Side-chain replacements in a minibinder against a Nocardioides AcrR family regulator

The target is an AcrR family transcriptional regulator from Nocardioides.

Target sequence: MARPREISVTAVRDAALDVFREHGYERTSMHDLAEHTGAGNGSIYAAFGSKRGLFLAALEAYCGARITLTSEAMAGEDGAREAVRRYLRSIADDCTADPRRLGCLMVRSLAELADRDPEVVGICRRTLDAMEERIAARIGTGTGAGTLAHEILLFSQALIQAGATATSRRELRDSADAYVDRLALA

Starting binder sequence: GDSDEEEKVLKELTAFQAKFLLRQLQGLQLYAAVIKPKQSKKVAKLVEKAKEALEKMADLVKKFGGNKKIQKNYKKAMALAKKILKKLA

The two are predicted to dock like this:
Amino acid sequence: MARPREISVTAVRDAALDVFREHGYERTSMHDLAEHTGAGNGSIYAAFGSKRGLFLAALEAYCGARITLTSEAMAGEDGAREAVRRYLRSIADDCTADPRRLGCLMVRSLAELADRDPEVVGICRRTLDAMEERIAARIGTGTGAGTLAHEILLFSQALIQAGATATSRRELRDSADAYVDRLALA
Amino acid sequence: GDSDEEEKVLKELTAFQAKFLLRQLQGLQLYAAVIKPKQSKKVAKLVEKAKEALEKMADLVKKFGGNKKIQKNYKKAMALAKKILKKLA
């Protein structure tokens, strides 16, 4: 008796992530997902339960990668200025790695689903908080650290949005440097 | 009851939606000020218009919860954000 082959859950999720980043949740059909992932509808349902289940897995993975990028950039013994520079440059590189310029899944997801999906909001809220906390911790103690971390996060999100345009990687990296150079950091 | 709790959750979700877009607009305004200073005044004006739409959205959320008028104001703010991105590109 023939049985479906085991799918790579990670591979299906990662392929679906690109589709959701490009087209959004509502405009993505199960047919689109099957075509792009190479997995049949039955395999997708068995692994993820639904289109929404696959979407949430993709959103969690995207958000986890953003937190990881932040943590890795903030690591090390160099000064806070260089950590923030590394962070913003890493965002510029990440945003332009795929020539399709797919943009930020958090921005798309919140625009489309925030008014009716508490799990989407929860994932995004926790992700933003986690990134801001890591930046603030790297900047250090003091009454201004939280405000500056919030500002840095806002600028990073602007880089992501600019990265979804025709703006070059070099221009985004130069923009990151120009911003960091003005900051009152050690 | 359950209906009251669902309405409260919807209001909180919609409020976060508006707040997140405001953060995005503030980031774009900061970006323009630093990177594209010749565009900064125009971007600030567009951000103010988008902020006005988001303030109307917040008022409607408090008064009515979710409805078509709330998302119309959100869509207006989104369109202004896209216009800002074109000026910065």
């Amino acid at each position: 008796m023939a049985r479906p082959r085991e799918i790579s859950v990670t591979a299906v999720r990662d392929a679906a992530l690109d589709v959701f980043r490009e087209h959004g949740y509502e405009r993505t059909s199960m047919h689109d997902l099957a075509e792009h992932t190479g997995a049949g509808n039955g395999s997708i349902y068995a692994a993820f339960g639904s289109k929404r289940g696959l979407f949430l897995a993709a959103l969690e993975a995207y958000c986890g990668a953003r937190i990881t990028l932040t943590s890795e950039a903030m690591a090390g013994e160099d000064g806070a200025r260089e950590a923030v520079r590394r962070y913003l440059r890493s965002i510029a590189d990440d945003c332009t790695a795929d020539p399709r310029r797919l943009g930020c899944l958090m921005v798309r997801s919140l625009a489309e689903l925030a008014d009716r999906d508490p799990e989407v909001v929860g994932i995004c809220r926790r992700t933003l908080d986690a990134m801001e906390e890591r930046i603030a911790a790297r900047i250090g103690t003091g009454t201004g650290a939280g405000t500056l971390a919030h500002e840095i996060l806002l600028f990073s999100q602007a880089l992501i949005q600019a990265g979804a345009t025709a703006t070059s990687r070099r221009e985004l990296r130069d923009s990151a440097d120009a911003y960091v150079d003005r900051l009152a950091l050690a | 009851g359950d209906s009251d709790e669902e309405e409260k959750v919807l209001k909180e979700l919609t409020a976060f939606q508006a707040k997140f877009l405001l953060r995005q607009l503030q980031g774009l305004q900061l970006y323009a000020a630093v990177i594209k200073p010749k565009q900064s005044k125009k971007v600030a004006k567009l951000v103010e218009k988008a902020k006005e739409a988001l303030e109307k959205m917040a008022d409607l959320v408090k008064k009515f919860g979710g409805n078509k008028k709330i998302q119309k104001n959100y869509k207006k703010a989104m369109a202004l954000a896209k216009k800002i991105l074109k000026k910065l590109a």

All structures and effects described here are computed predictions, and none rests on a binding measurement.

Trial 1. The pair Q24→R/L30→Y is predicted to weaken binding greatly. In the parent, which is the starting design, both residues lie on binder helix 1. Q24 rests against target Q157 and hydrogen-bonds to Q161, while L30 fits against target E151, F155 and Y179. The variant cannot be placed reliably on the target. Both new side chains are larger and may crowd the interface, but their effects cannot be separated here.

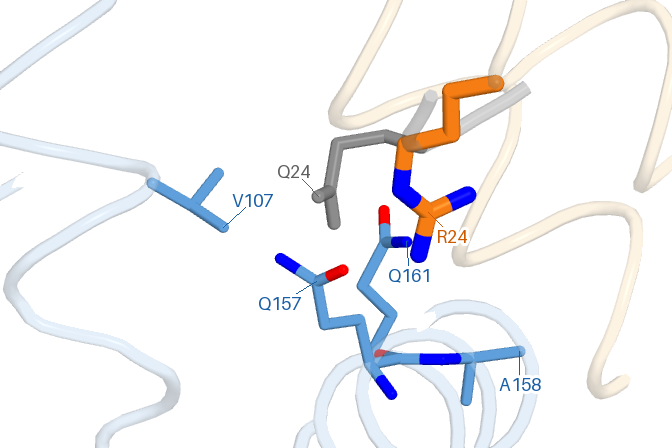
Q24→R near target V107, Q157, A158 and Q161, with the variant laid onto the parent's pose, the old side chain in gray, the new one in orange and target residues in blue. These views use one predicted model apiece and draw its polar contacts as dashes; the text counts only contacts that most of the models share.

Trial 2. F16→I is predicted to diminish binding. The phenylalanine, on helix 1, spans target L110, V121 and R125, whereas isoleucine reaches only V121. Binder Q17 also loses its hydrogen bond to the backbone of target L110. A short, branched side chain probably cannot cover the surface that the flat ring covers.

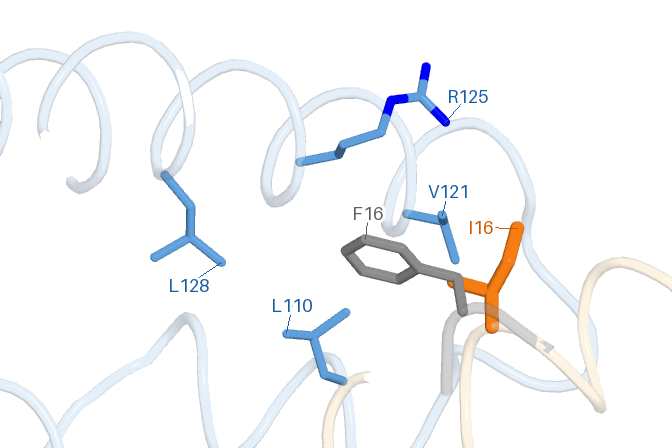
F16→I with target L110, V121, R125 and L128.

Trial 3. With L28→N, binding is predicted to weaken. Leucine at this helix 1 position lies against target A158 and Q161, which asparagine only grazes. Binder Q24 loses its contact with target Q157 and its hydrogen bond to Q161, and a new bond from binder K82 to the backbone of target A111 does not make up the difference. The small target alanine seems better served by a nonpolar neighbor than by an amide.

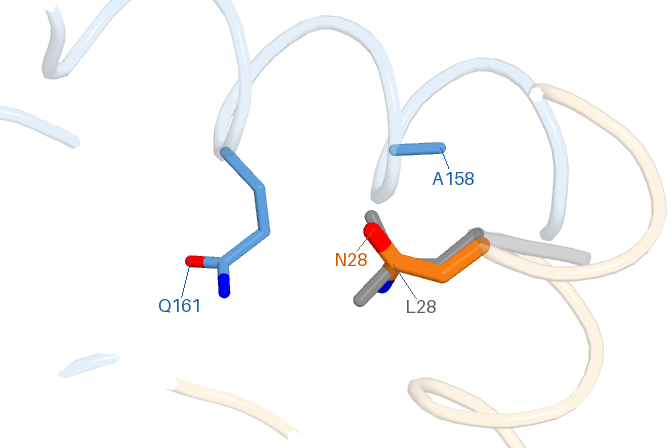
L28→N with target A158 and Q161.

Trial 4. The combination Q24→E/V34→F is predicted to diminish binding. E24 touches target V107 and Q157 but lacks the glutamine's hydrogen bond to Q161. F34, at the end of helix 1, meets target Y179 and R182 just as valine does, so its bulk brings no new partner. A carboxylate cannot donate a hydrogen bond as an amide can, which may matter, although either replacement could be responsible.

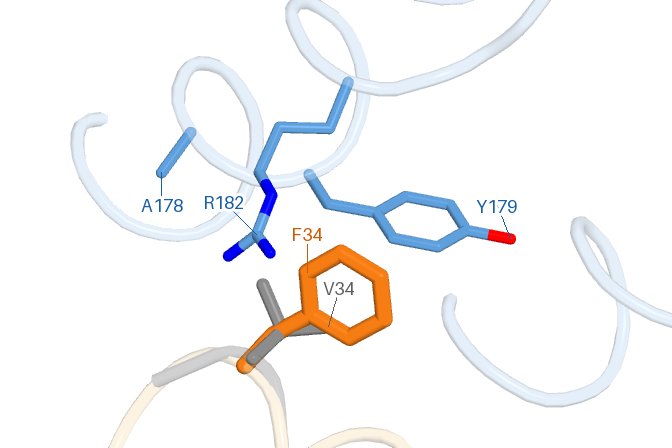
V34→F with target A178, Y179 and R182.

Trial 5. L10→I is predicted to leave binding essentially unchanged. Leucine, early in helix 1, leans on D115 in a target loop, and isoleucine makes only glancing contact there. A hydrocarbon side chain has little to gain from an aspartate, so this contact probably contributes little. The parent keeps L10.

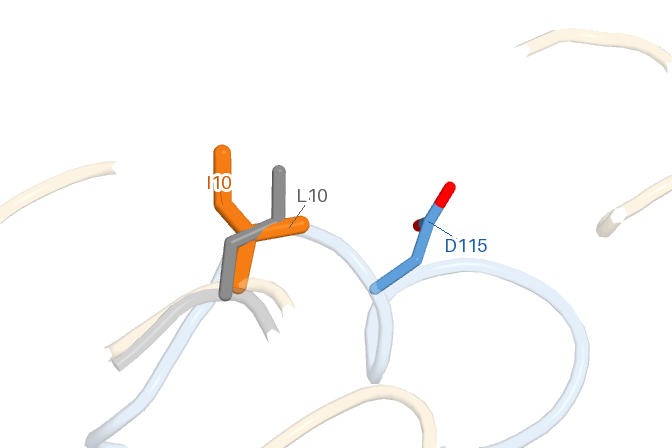
L10→I with target D115.

Trial 6. Together, F16→L/F20→N are predicted to diminish binding sharply. The parent's rings sit one turn apart on helix 1, with F16 over target L110, V121 and R125, and F20 over V107, L110 and L128. No dependable bound arrangement emerges for the variant. Shrinking one ring and exchanging the other for a polar group likely leaves this greasy patch poorly covered, though the trial does not apportion the loss.

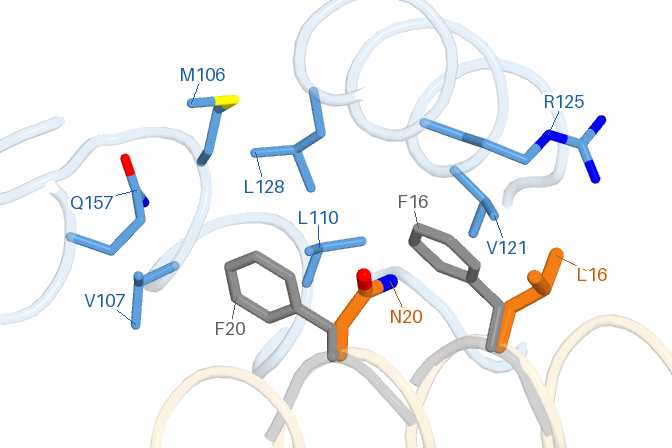
F16→L/F20→N with target M106, V107, L110, V121, R125, L128 and Q157.

Trial 7. F16→L on its own is predicted to weaken binding greatly. Like isoleucine, leucine keeps target V121 and gives up L110 and R125. Binder F20 trades target V107 for R125, and binder Q24 loses both Q157 and its hydrogen bond to Q161. This replacement alone is therefore enough for a large loss, and the two aliphatic variants together suggest that position 16 needs the reach of a ring as well as hydrophobicity.

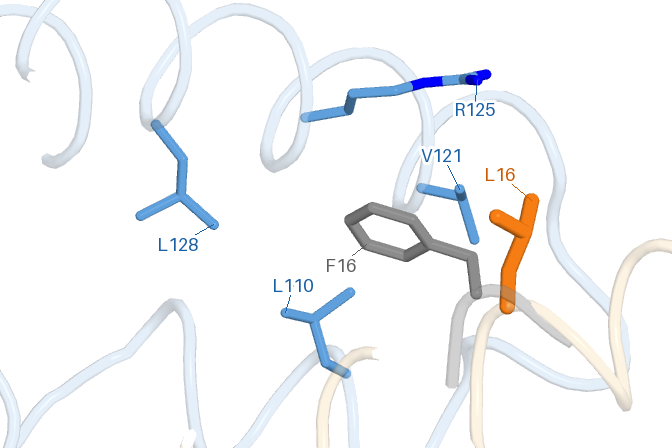
F16→L with target L110, V121, R125 and L128.

Trial 8. Binding is predicted to diminish with L85→Y. This residue on binder helix 3 touches target Q161, and tyrosine keeps that contact while adding a hydrogen bond. However, binder Q24 loses its own bond to Q161 and its contact with Q157, and binder Q17 loses its bond to the target L110 backbone. The tyrosine may compete with Q24 for the same partner, gaining one interaction at the expense of others.

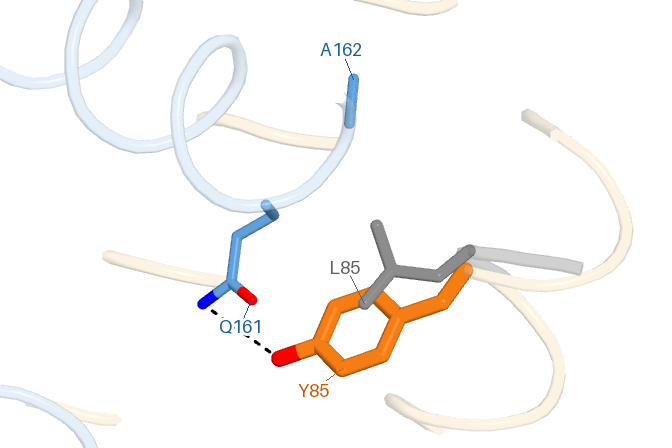
L85→Y with target Q161 and A162.

Trial 9. L30→K is predicted to weaken binding severely. The parent's leucine nestles among target E151, F155 and Y179, while the lysine variant has no trustworthy placement from which to read contacts. Although E151 offers an opposite charge, the aromatic residues probably set the character of this site and make it costly to bury an ammonium group.

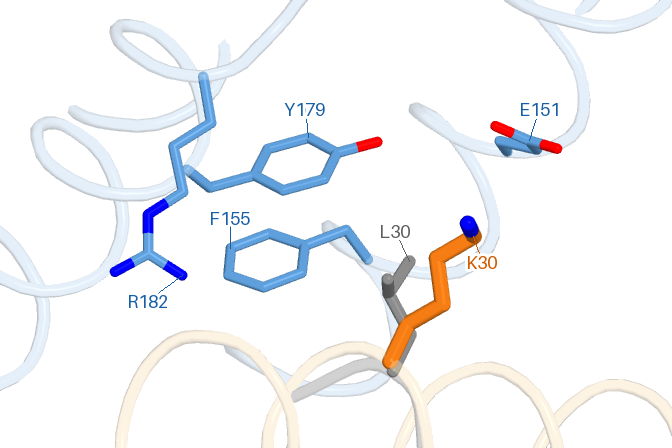
L30→K with target E151, F155, Y179 and R182.

Trial 10. The double replacement G27→N/L28→F is predicted to diminish binding greatly. In the parent, G27 on helix 1 passes close to target L154 and A158, and L28 contacts A158 and Q161. How the variant would sit on the target is uncertain. Added bulk where the helices approach so closely could hold them apart, but neither replacement is tested alone.

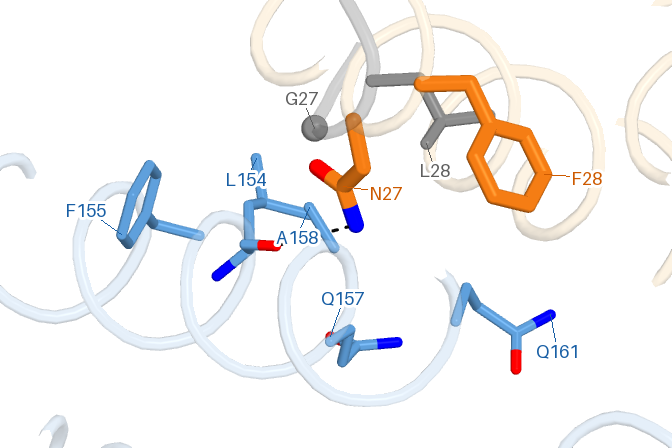
G27→N/L28→F with target L154, F155, Q157, A158 and Q161.

Trial 11. A33→E is predicted to boost binding. Neither alanine nor glutamate at this position, late in helix 1, makes a persistent contact with the target, so the contacts do not explain the gain. Longer-range attraction to target R182, which adjoins binder V34, is only a possibility. The variant becomes the parent.

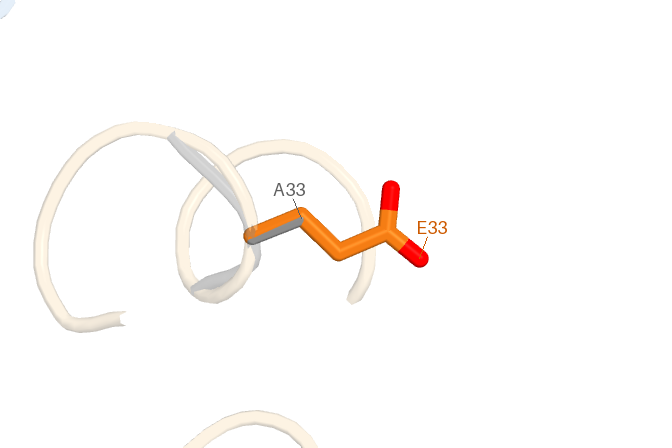
A33→E, with no target residue close enough to be drawn.

Trial 12. Q24→R, now made alone, is predicted to weaken binding greatly. Arginine still hydrogen-bonds to target Q161, but it touches V107 in place of Q157. Further along the helix, binder Q17 loses its bonds to the backbone of target L110 and A111, and binder L10 leaves target D115. Keeping the Q161 bond is evidently not enough, and the site may suit a compact, neutral amide better than a long, charged group. This replacement could account for much of the loss in trial 1.

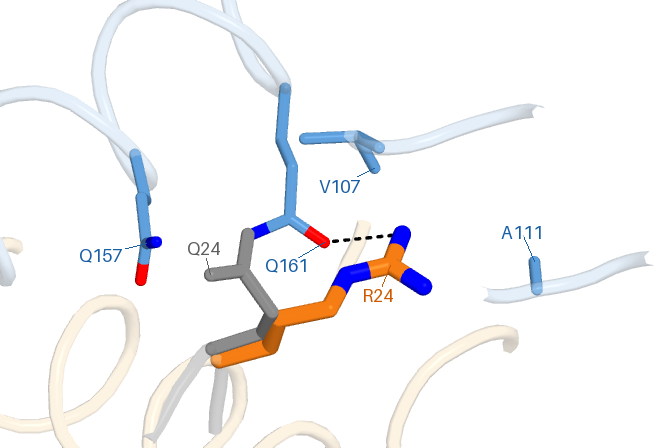
Q24→R with target V107, A111, Q157 and Q161.

Trial 13. Y31→I is predicted to have no appreciable effect on binding. The helix 1 tyrosine contacts target F155, A158, L159, A162 and S175, and hydrogen-bonds to S175. Isoleucine retains only F155, A158 and L159. Meanwhile binder V34 gains target F155 and S175, and the backbone of binder E33 bonds to target R182, which may compensate. The hydroxyl appears dispensable when the nonpolar contacts are preserved. The parent retains Y31.

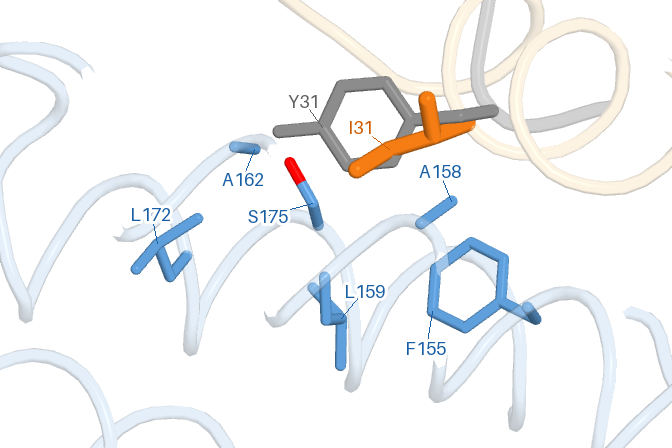
Y31→I with target F155, A158, L159, A162, L172 and S175.

Trial 14. The pair R23→M/L60→K is predicted to strengthen binding. On helix 1, R23 hydrogen-bonds to target H150 and lies against H150 and L154, whereas methionine settles among L128, L153 and L154. Binder Q24 also gains hydrogen bonds to target Q157 and, through its backbone, to Q161. Position 60, on helix 2, has no lasting target contact with either residue. A flexible nonpolar side chain among leucines is a plausible source of the gain, but an indirect contribution from K60 cannot be excluded. Both replacements are carried forward.

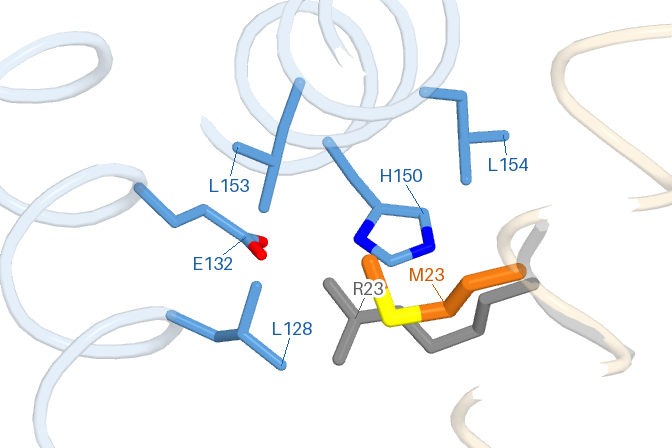
R23→M with target L128, E132, H150, L153 and L154.

Trial 15. With K38→S, binding is predicted to strengthen. The lysine on helix 2 has no stable target partner, and serine only brushes target E171. Elsewhere, binder Y31 gains contact with target L159 and A162, and the binder E33 backbone bonds to target R182, while the contact of binder L10 with target D115 and the bond from binder Q17 to target L110 are lost. The smaller residue may let this end of the binder settle closer, although its own contact explains little. This variant is the new parent.

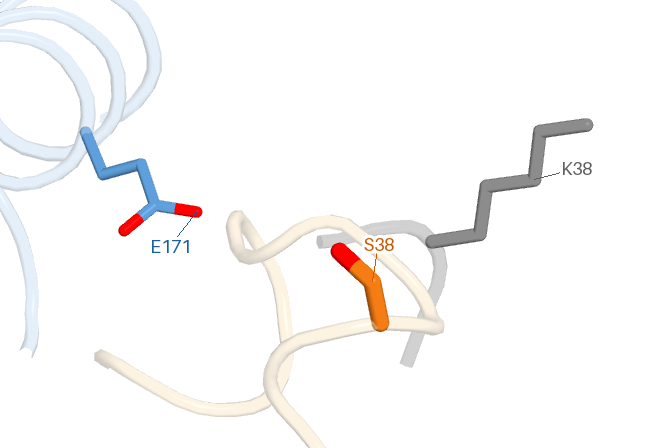
K38→S with target E171, with the old binder laid onto the new pose.

Trial 16. L13→F/E33→S is predicted to diminish binding substantially. On helix 1, L13 contacts target D115, R116, P118 and V121, whereas phenylalanine keeps only P118 and V121. Serine makes just faint contact with target R182, without the backbone hydrogen bond seen for E33. Binder Y31 and V34 also lose target S175. The ring may fit the target loop poorly, and serine, which favors helices less than glutamate, may loosen the end of helix 1. The two effects are not isolated, and the parent stands.

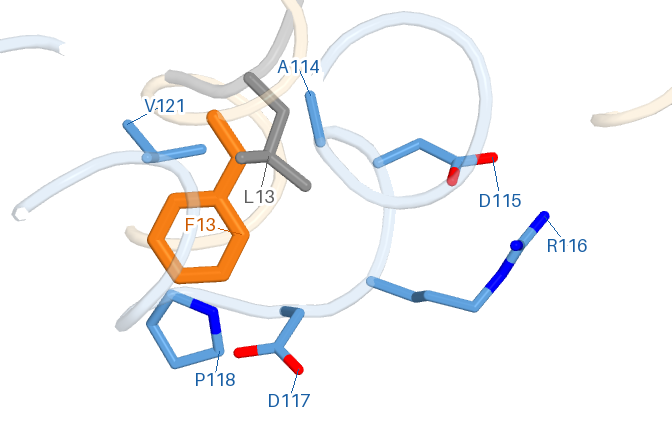
L13→F with target A114, D115, R116, D117, P118 and V121.

The best design overall is that of trial 15, which carries R23→M/A33→E/K38→S/L60→K. It is predicted to bind much more strongly than the starting design, and its interface is modelled with confidence.

Final binder sequence: GDSDEEEKVLKELTAFQAKFLLMQLQGLQLYAEVIKPSQSKKVAKLVEKAKEALEKMADKVKKFGGNKKIQKNYKKAMALAKKILKKLA

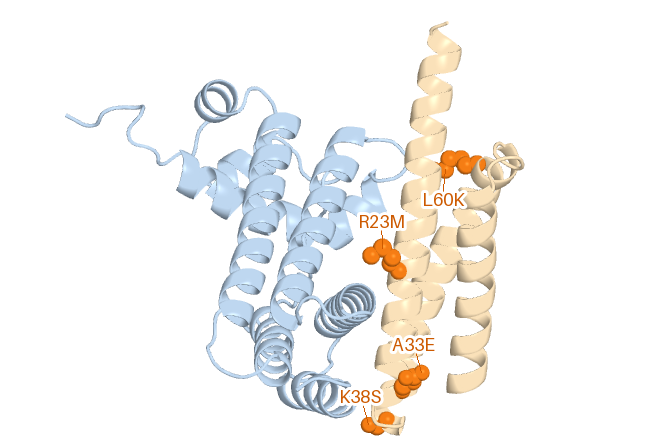
The final complex, with the target in pale blue, the binder in pale orange and the side chains that differ from the start as orange spheres.

For this target, the predictions favor a long binder helix with a largely nonpolar face. At one end, binder L13 meets the target loop around D115 and R116, while F16 and F20 cover target L110, V121, R125 and L128. The evidence for an aromatic ring is clearest at position 16. In the middle, binder Q24 offers a neutral amide to target Q161, and L28 gives target A158 a nonpolar partner. Methionine at binder position 23, beside target L154, and glycine at 27 also appear suitable, though both were varied only in pairs. At the other end, binder L30, Y31 and V34 surround target F155, with either tyrosine or isoleucine serving at 31. At the margin, glutamate at 33 and serine at 38 are favored, for reasons the contacts leave unclear.

The predictions disfavor leucine or isoleucine at binder position 16, arginine at 24, asparagine at 28, lysine at 30 and tyrosine at 85. More tentatively, they argue against adding bulk at 27 and 28 together. Overall, they favor preserving a close nonpolar fit and the Q24 amide over adding a hydrogen bond or charge that disturbs them.